An arginine stands out on the largely hydrophobic helical face that this nanobody addresses on the flagellar protein FliS from Planctomycetota. The structures are computer models, and every effect on binding is a prediction from evaluating them, with nothing measured.

Target sequence: MSQLGIYRKQSLSGGWTRIEMLVQIYDRAIASLDICCDALANGDNSLFSRHLIISQKAIVALHAGLKPEEDEVAYNVARLLHFVVVSIGEGRFADASRILKQLRSGFAAIIEEANQLEREGKIPAMASHDSYQSTA

Starting nanobody: EVQLVESGGGLVQTGGSLRLSCTASGSISDFLEMGWYRQVPGTQYELVAGIILDGIKYYEDSVKGRFTISRDNAKNTLYLQMNSLKPEDTGMYYCAGLYQKTLRYSWGQGTQVTVSS

Predicted starting complex, target first:
């Protein structure tokens, strides 16, 4: 059985939760794709190339964290990341950024619903188990 | 919670055309992706055509050039225009959408398309 790492739990001392780390990776990819659009418009090839690499690395990290064979949402996200990659390869960086923005918004909504259920006691508080490990 | 309802299926002769419609009880803009799937007897569901946001369209190879997916936000409706129909297009056609807030699909009940020789 493969194990998902448990990301550093958010705390008042400044740790990141697994979910907050994921959102930061989405935000990095989005920002760099938007910069790619601006760099092309301004003819800044060095800035474009640098942020293309940053966005591609971020998208690889997002894909590597998914288990599409084990989870329906992971499968759906993996499918949409494929269209992000295709869009980038065709030079459609704004389309790639738009798809990532919607995926990020979907994760944010899922996180908020889970947090609300936890506060209401309808699901247990998040804890370590075989599917999660701390990586701090 | 958001319901999808298909219409426009029926019996048509080879070479004919049909236009399928799918309406939503909420807004179709709440779906990151929408598409048409079909189940041919004895097979699993297959994607026929999809649309991401308002313009990224993709098609299964056997329908390219014959089918056109589109959406009309003012009518809150997703369409599939099916031209040059063949007997192998026969099946139950489903509208489905990836609901943005859950990243899960919602499915309609299906509409039957039958293409006679």
């Amino acid at each position: 059985m493969s194990q998902l790492g448990i990301y550093r739990k958010q705390s008042l001392s400044g740790g990141w939760t697994r979910i907050e780390m994921l959102v930061q990776i989405y935000d990095r990819a989005i920002a760099s794709l938007d910069i790619c659009c601006d760099a092309l418009a301004n003819g800044d090839n060095s800035l474009f190339s640098r942020h293309l690499i940053i966005s591609q690395k971020a998208i690889v990290a997002l894909h590597a964290g998914l288990k599409p064979e084990e989870d329906e949402v992971a499968y759906n996200v993996a499918r949409l990341l494929h269209f992000v990659v295709v869009s980038i390869g065709e030079g459609r960086f704004a389309d790639a950024s738009r798809i990532l923005k919607q995926l990020r918004s979907g994760f944010a909504a899922i996180i908020e619903e889970a947090n609300q259920l936890e506060r209401e006691g309808k699901i247990p508080a998040m804890a370590s188990h075989d599917s999660y490990q701390s990586t701090a | 919670e958001v319901q999808l309802v298909e219409s426009g299926g029926g019996l048509v002769q080879t070479g004919g055309s049909l236009r399928l419609s799918c309406t939503a009880s909420g807004s179709i803009s709440d779906f990151l992706e929408m598409g048409w799937y079909r189940q041919v007897p004895g097979t699993q569901y297959e994607l026929v055509a999809g649309i991401i946001l308002d313009g990224i369209k993709y098609y299964e190879d056997s329908v390219k050039g014959r089918f056109t997916i589109s959406r009309d936000n003012a009518k809150n409706t997703l369409y599939l225009q099916m031209n040059s129909l063949k007997p192998e297009d026969t099946g139950m056609y489903y509208c489905a959408g990836l609901y943005q807030k859950t990243l899960r699909y919602s499915w309609g009940q299906g509409t039957q398309v039958t293409v006679s020789s």

Numbering runs sequentially along each chain, not by an antibody scheme. The arginine is target R79, initially met by binder E33, Y58 and Y105. Each mutant is compared with the parent, the best design so far.

## Mutant 1

L53->V + R104->H is predicted to weaken binding greatly. In the parent, CDR2's L53 rests against target R98 and I99, while CDR3's R104 pairs with target E72 and touches V73. The mutant cannot be placed reliably. Shorter reach or lost charge could be responsible.

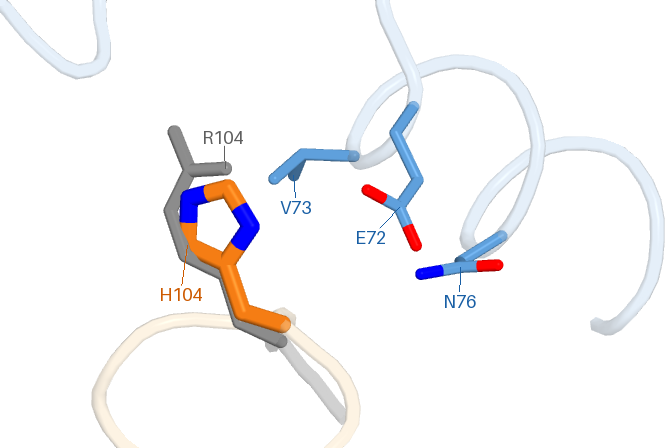
R104->H near target E72, V73 and N76, with the old side chain gray, the new one orange and target residues blue. In every panel, a dashed line is a polar contact in that particular model; the text follows the consensus of the predictions, so the two can differ.

## Mutant 2

E33->W + I56->K is computed to be highly unfavorable, and no dependable binding mode emerges. The first edit removes CDR1's salt bridge to target R79. The second puts a charge where CDR2 lay against target D95 and I99. Either could do the damage.

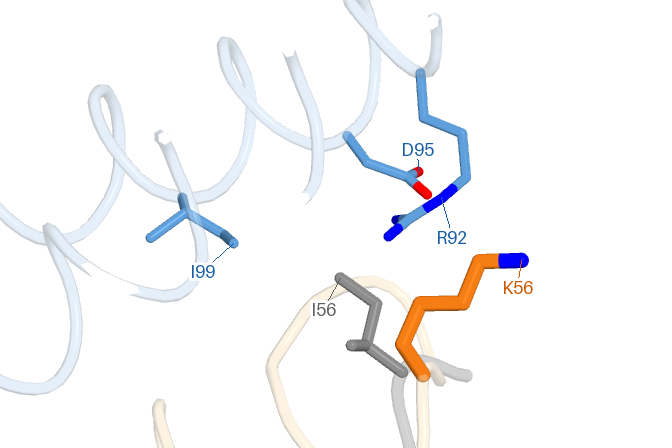
I56->K, overlaid on the parent's pose, near target R92, D95 and I99.

## Mutant 3

L103->F is expected to hurt. This CDR3 leucine sits among target V73, G106, F107 and I110, with its backbone hydrogen-bonded to N76. Phenylalanine keeps all of that and also reaches target V77 and L103, so the contacts do not explain the result.

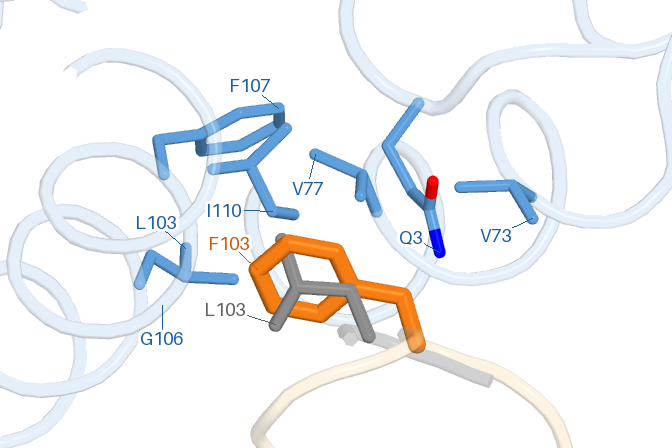
L103->F among target V73, V77, L103, G106, F107 and I110.

## Mutant 4

Y58->H + T102->R is a predicted gain and becomes the parent. In CDR3, T102 only grazed target V73 and I110, whereas the longer arginine forms a salt bridge with target E113. In CDR2, H58 stays against target F83 but drops the hydrogen bond to R79, which binder framework residue Y37 now supplies. The new charge pair is a plausible contributor, though neither edit is tested alone.

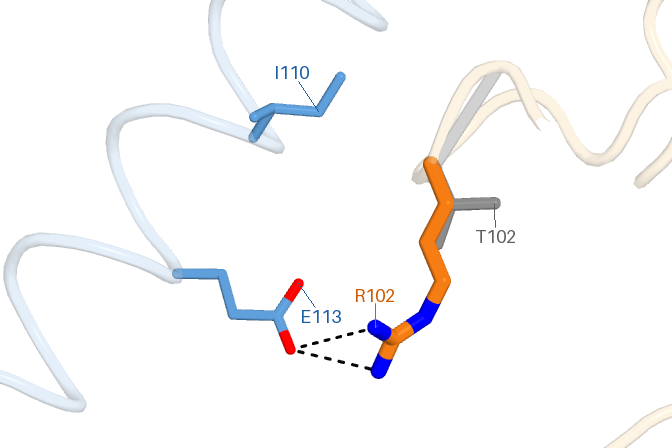
T102->R beside target I110 and E113.

## Mutant 5

L32->F is computed to be unfavorable. The CDR1 ring keeps leucine's contacts with target L80, Q102 and L103 and adds I99. However, binder I52 leaves target L80, binder L103 leaves target G106, and the E113 bridge opens. The extra bulk may shift the neighboring loops.

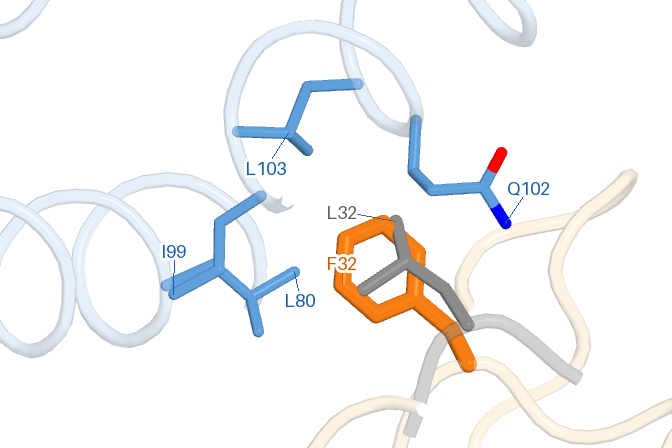
L32->F against target L80, I99, Q102 and L103.

## Mutant 6

H58->A + R102->T brings a large predicted loss. Alanine no longer reaches target F83, and threonine gives up the E113 bridge. Binder Y37, I52 and I56 also lose contacts with target R79, L80 and I99, respectively, suggesting a broadly loosened interface.

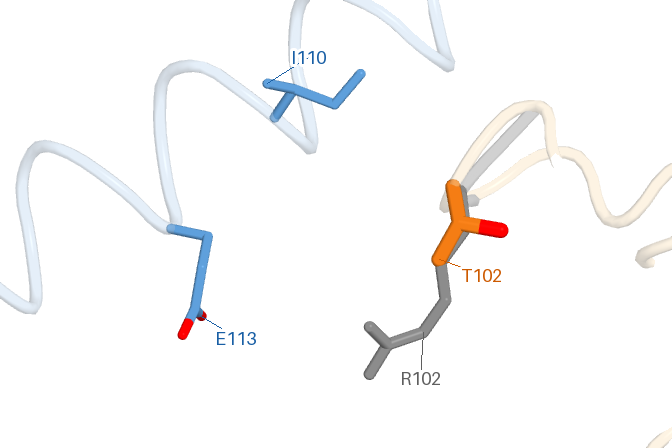
R102->T near target I110 and E113.

## Mutant 7

D54->E + R102->T is predicted to weaken binding. Glutamate preserves CDR2's salt bridge to target R98, but the E113 bridge goes, along with hydrogen bonds from binder Y37 and Q100 to target R79 and S105. Both reversions to threonine fare badly, which supports arginine at binder 102 without isolating its effect.

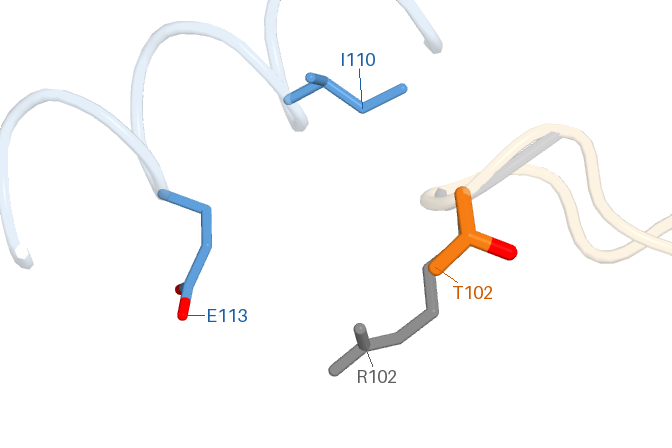
R102->T alongside target I110 and E113.

## Mutant 8

L103->I is expected to hurt. Isoleucine retains leucine's contacts and adds target V77, L103 and F107, while binder Y37, I52 and I56 lose their contacts with target R79, L80 and I99. Branching close to the backbone may change how the nanobody sits.

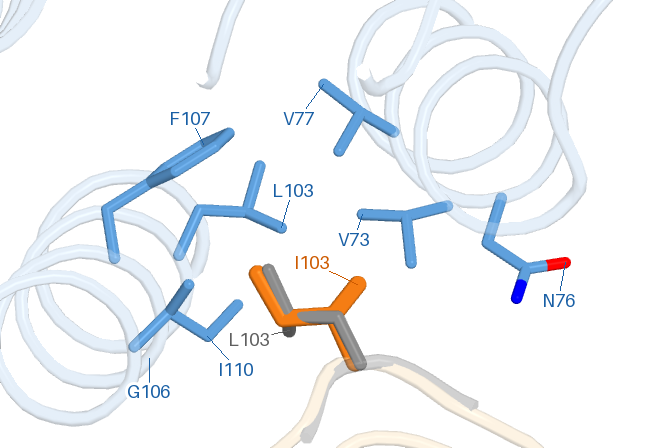
L103->I among target V73, N76, V77, L103, G106, F107 and I110.

## Mutant 9

I56->V + Y105->R is computed to be strongly unfavorable. The shorter valine keeps target D95 but loses I99. CDR3's Y105 lay against target N76 and hydrogen-bonded to R79. Its replacement makes a backbone hydrogen bond to target E72 but brings positive charge close to R79. Repulsion and thinner packing may both contribute.

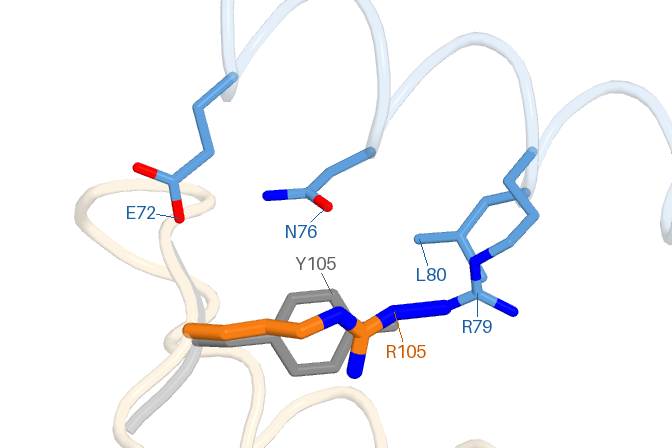
Y105->R near target E72, N76, R79 and L80.

## Mutant 10

L103->Y is a large predicted loss. Tyrosine gains a hydrogen bond to the backbone of target L103 but no longer touches target I110. Elsewhere, the E113 bridge and contacts with target L80 and S105 disappear. A hydroxyl may be hard to accommodate in this nonpolar pocket.

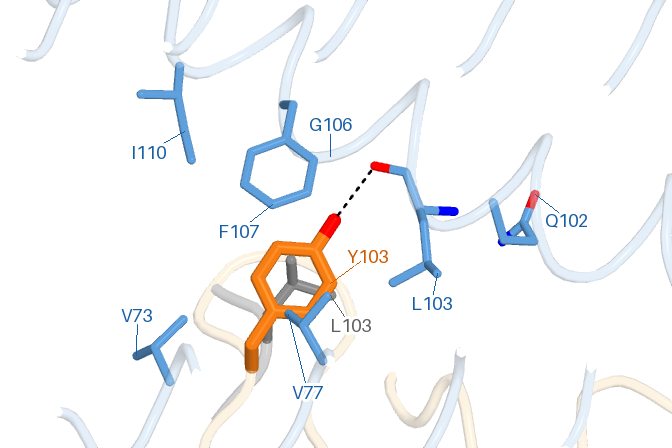
L103->Y among target V73, V77, L103, G106, F107 and I110.

## Mutant 11

L103->N is expected to hurt badly, leaving the complex without a trustworthy pose. Asparagine is close to leucine in size, but its polar amide is probably a poor partner for target V73 and I110.

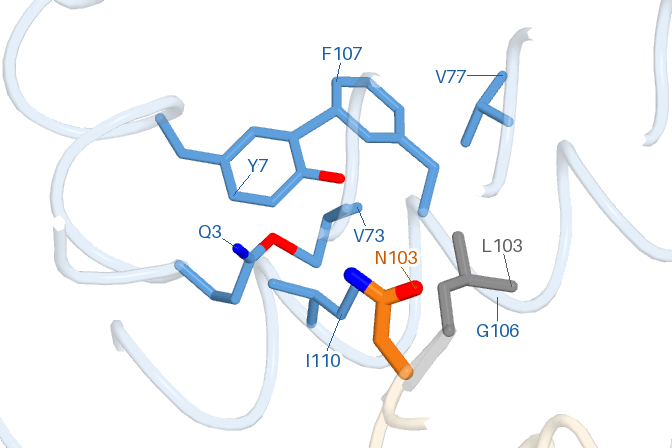
L103->N, overlaid on the parent's pose, near target V73, V77, G106, F107 and I110.

## Mutant 12

L98->T is predicted to weaken binding sharply. This CDR3 leucine covers target N76 and L80, and with threonine the nanobody's placement becomes uncertain. A shorter, more polar side chain likely leaves that patch poorly filled.

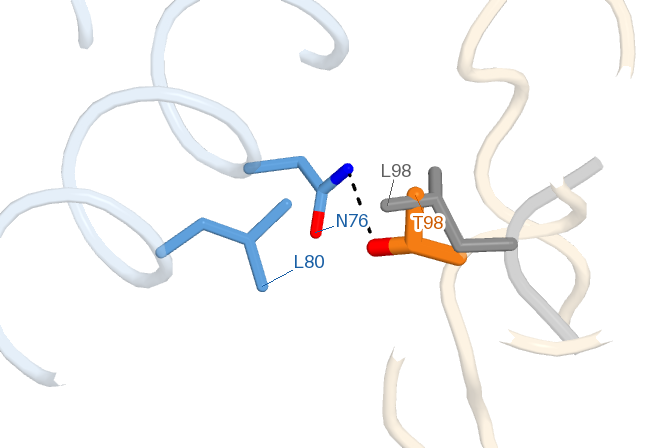
L98->T beside target N76 and L80.

## Mutant 13

Q100->E is computed to be very unfavorable. The CDR3 glutamine hydrogen-bonds to target S105 and to both the side chain and backbone of target Q102. Glutamate keeps only the S105 bond, and binder Y37 releases target R79. An unpaired negative charge may be costly here.

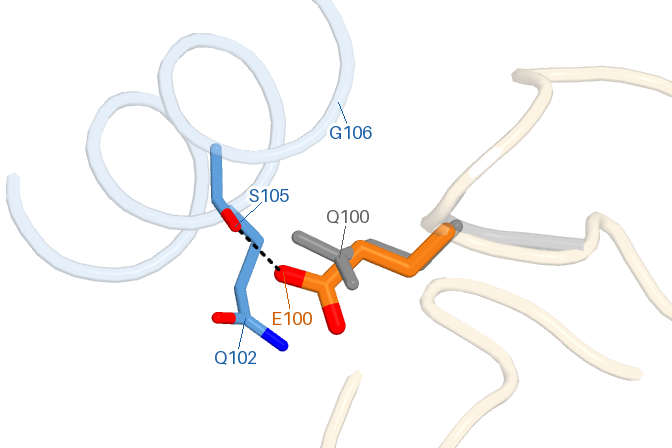
Q100->E near target Q102, S105 and G106.

## Mutant 14

Q100->K is predicted to strengthen binding and is carried forward. Lysine gives up glutamine's hydrogen bonds and merely brushes target Q102 and G106. The E113 bridge and binder L32's contact with target L103 also go. These contacts do not account for the gain, but they suggest that glutamate's problem was more than lost hydrogen bonds.

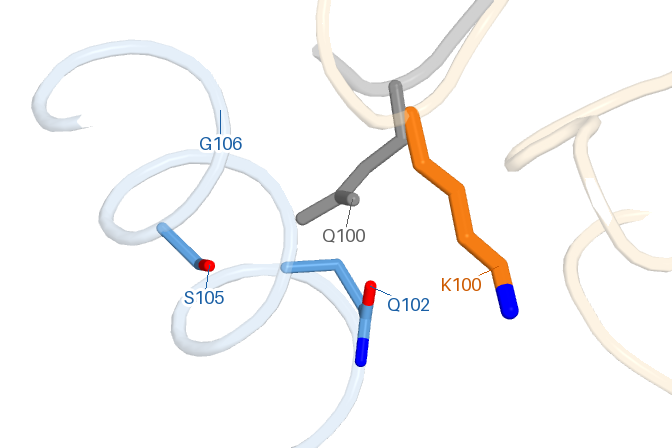
Q100->K near target Q102, S105 and G106.

## Mutant 15

I52->F + Y105->W is a predicted loss. In CDR2, phenylalanine touches the same target L80, F83 and I99 as isoleucine. Tryptophan hydrogen-bonds to target N76 instead of R79. Binder E33 regains its bridge to R79, but binder Y37, L53 and L103 lose target R79, R98 and G106. Two larger side chains may crowd the interface.

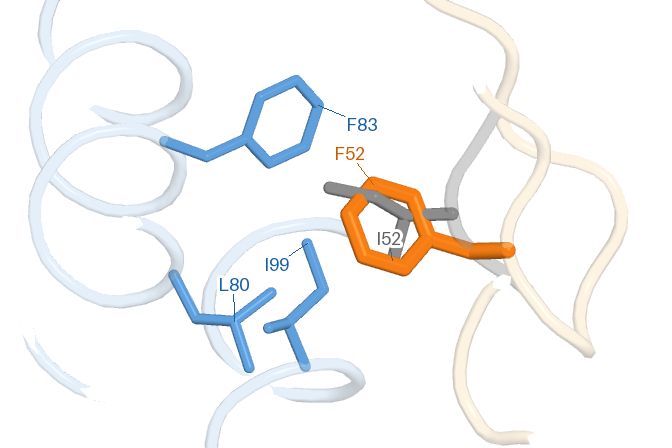
I52->F against target L80, F83 and I99.

## Mutant 16

L103->F + Y105->T is computed to be favorable, and both edits are kept. Phenylalanine trades target I110 for V77, L103 and F107. Threonine leaves target R79 and hydrogen-bonds to N76 and, through a backbone bond, to E72. Binder E33 and L47 engage R79, and binder I56 reaches target F83. Since L103->F alone was expected to hurt an earlier parent, the smaller neighbor may make room for the ring, or threonine may carry the gain itself. The intervening edits could also matter.

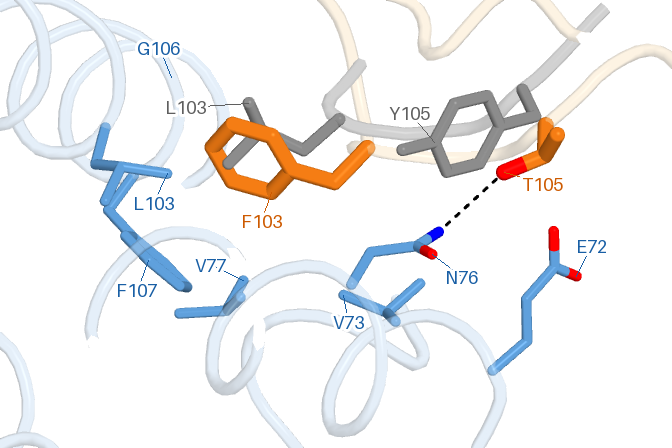
L103->F + Y105->T near target E72, V73, N76, V77, L103, G106 and F107.

## What the target wants

Mutant 16 is the best design overall, with a confidently modelled interface and much stronger predicted binding than the start. It carries Y58->H + Q100->K + T102->R + L103->F + Y105->T.

Final nanobody: EVQLVESGGGLVQTGGSLRLSCTASGSISDFLEMGWYRQVPGTQYELVAGIILDGIKHYEDSVKGRFTISRDNAKNTLYLQMNSLKPEDTGMYYCAGLYKKRFRTSWGQGTQVTVSS

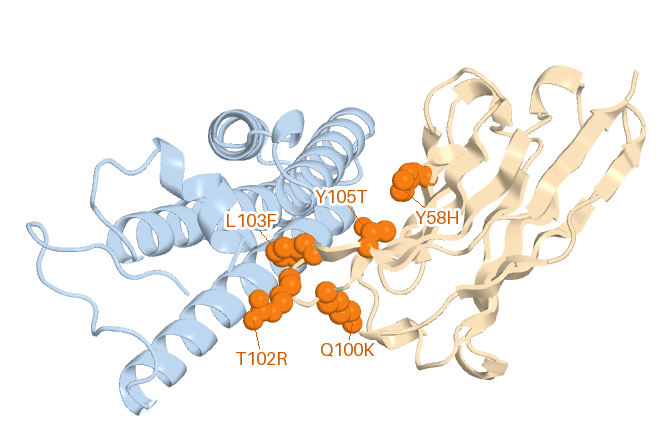
The final complex, with the target pale blue, the binder pale orange and side chains changed from the start as orange spheres.

The predictions favor a nonpolar core. Binder L32 and L98 cover target L80, while binder I52, I56 and H58 gather around target F83 and I99. Binder 103 needs a hydrophobic side chain for the pocket at target V73 and G106: leucine, or phenylalanine in the final setting with T105.

Around this core, the favored design matches charges. Binder E33 pairs with target R79, D54 with R98, R102 with E113 and R104 with E72, although no mutant isolates these pairs. Lysine is preferred at binder 100, for reasons the contacts leave open.

The predictions argue against polar residues at binder 98 and 103, a branch near the backbone at 103, extra bulk at 32 and glutamate at 100. More tentatively, they disfavor positive charge beside target R79. Added local contacts are a poor guide on their own, because they often come with losses elsewhere in the interface.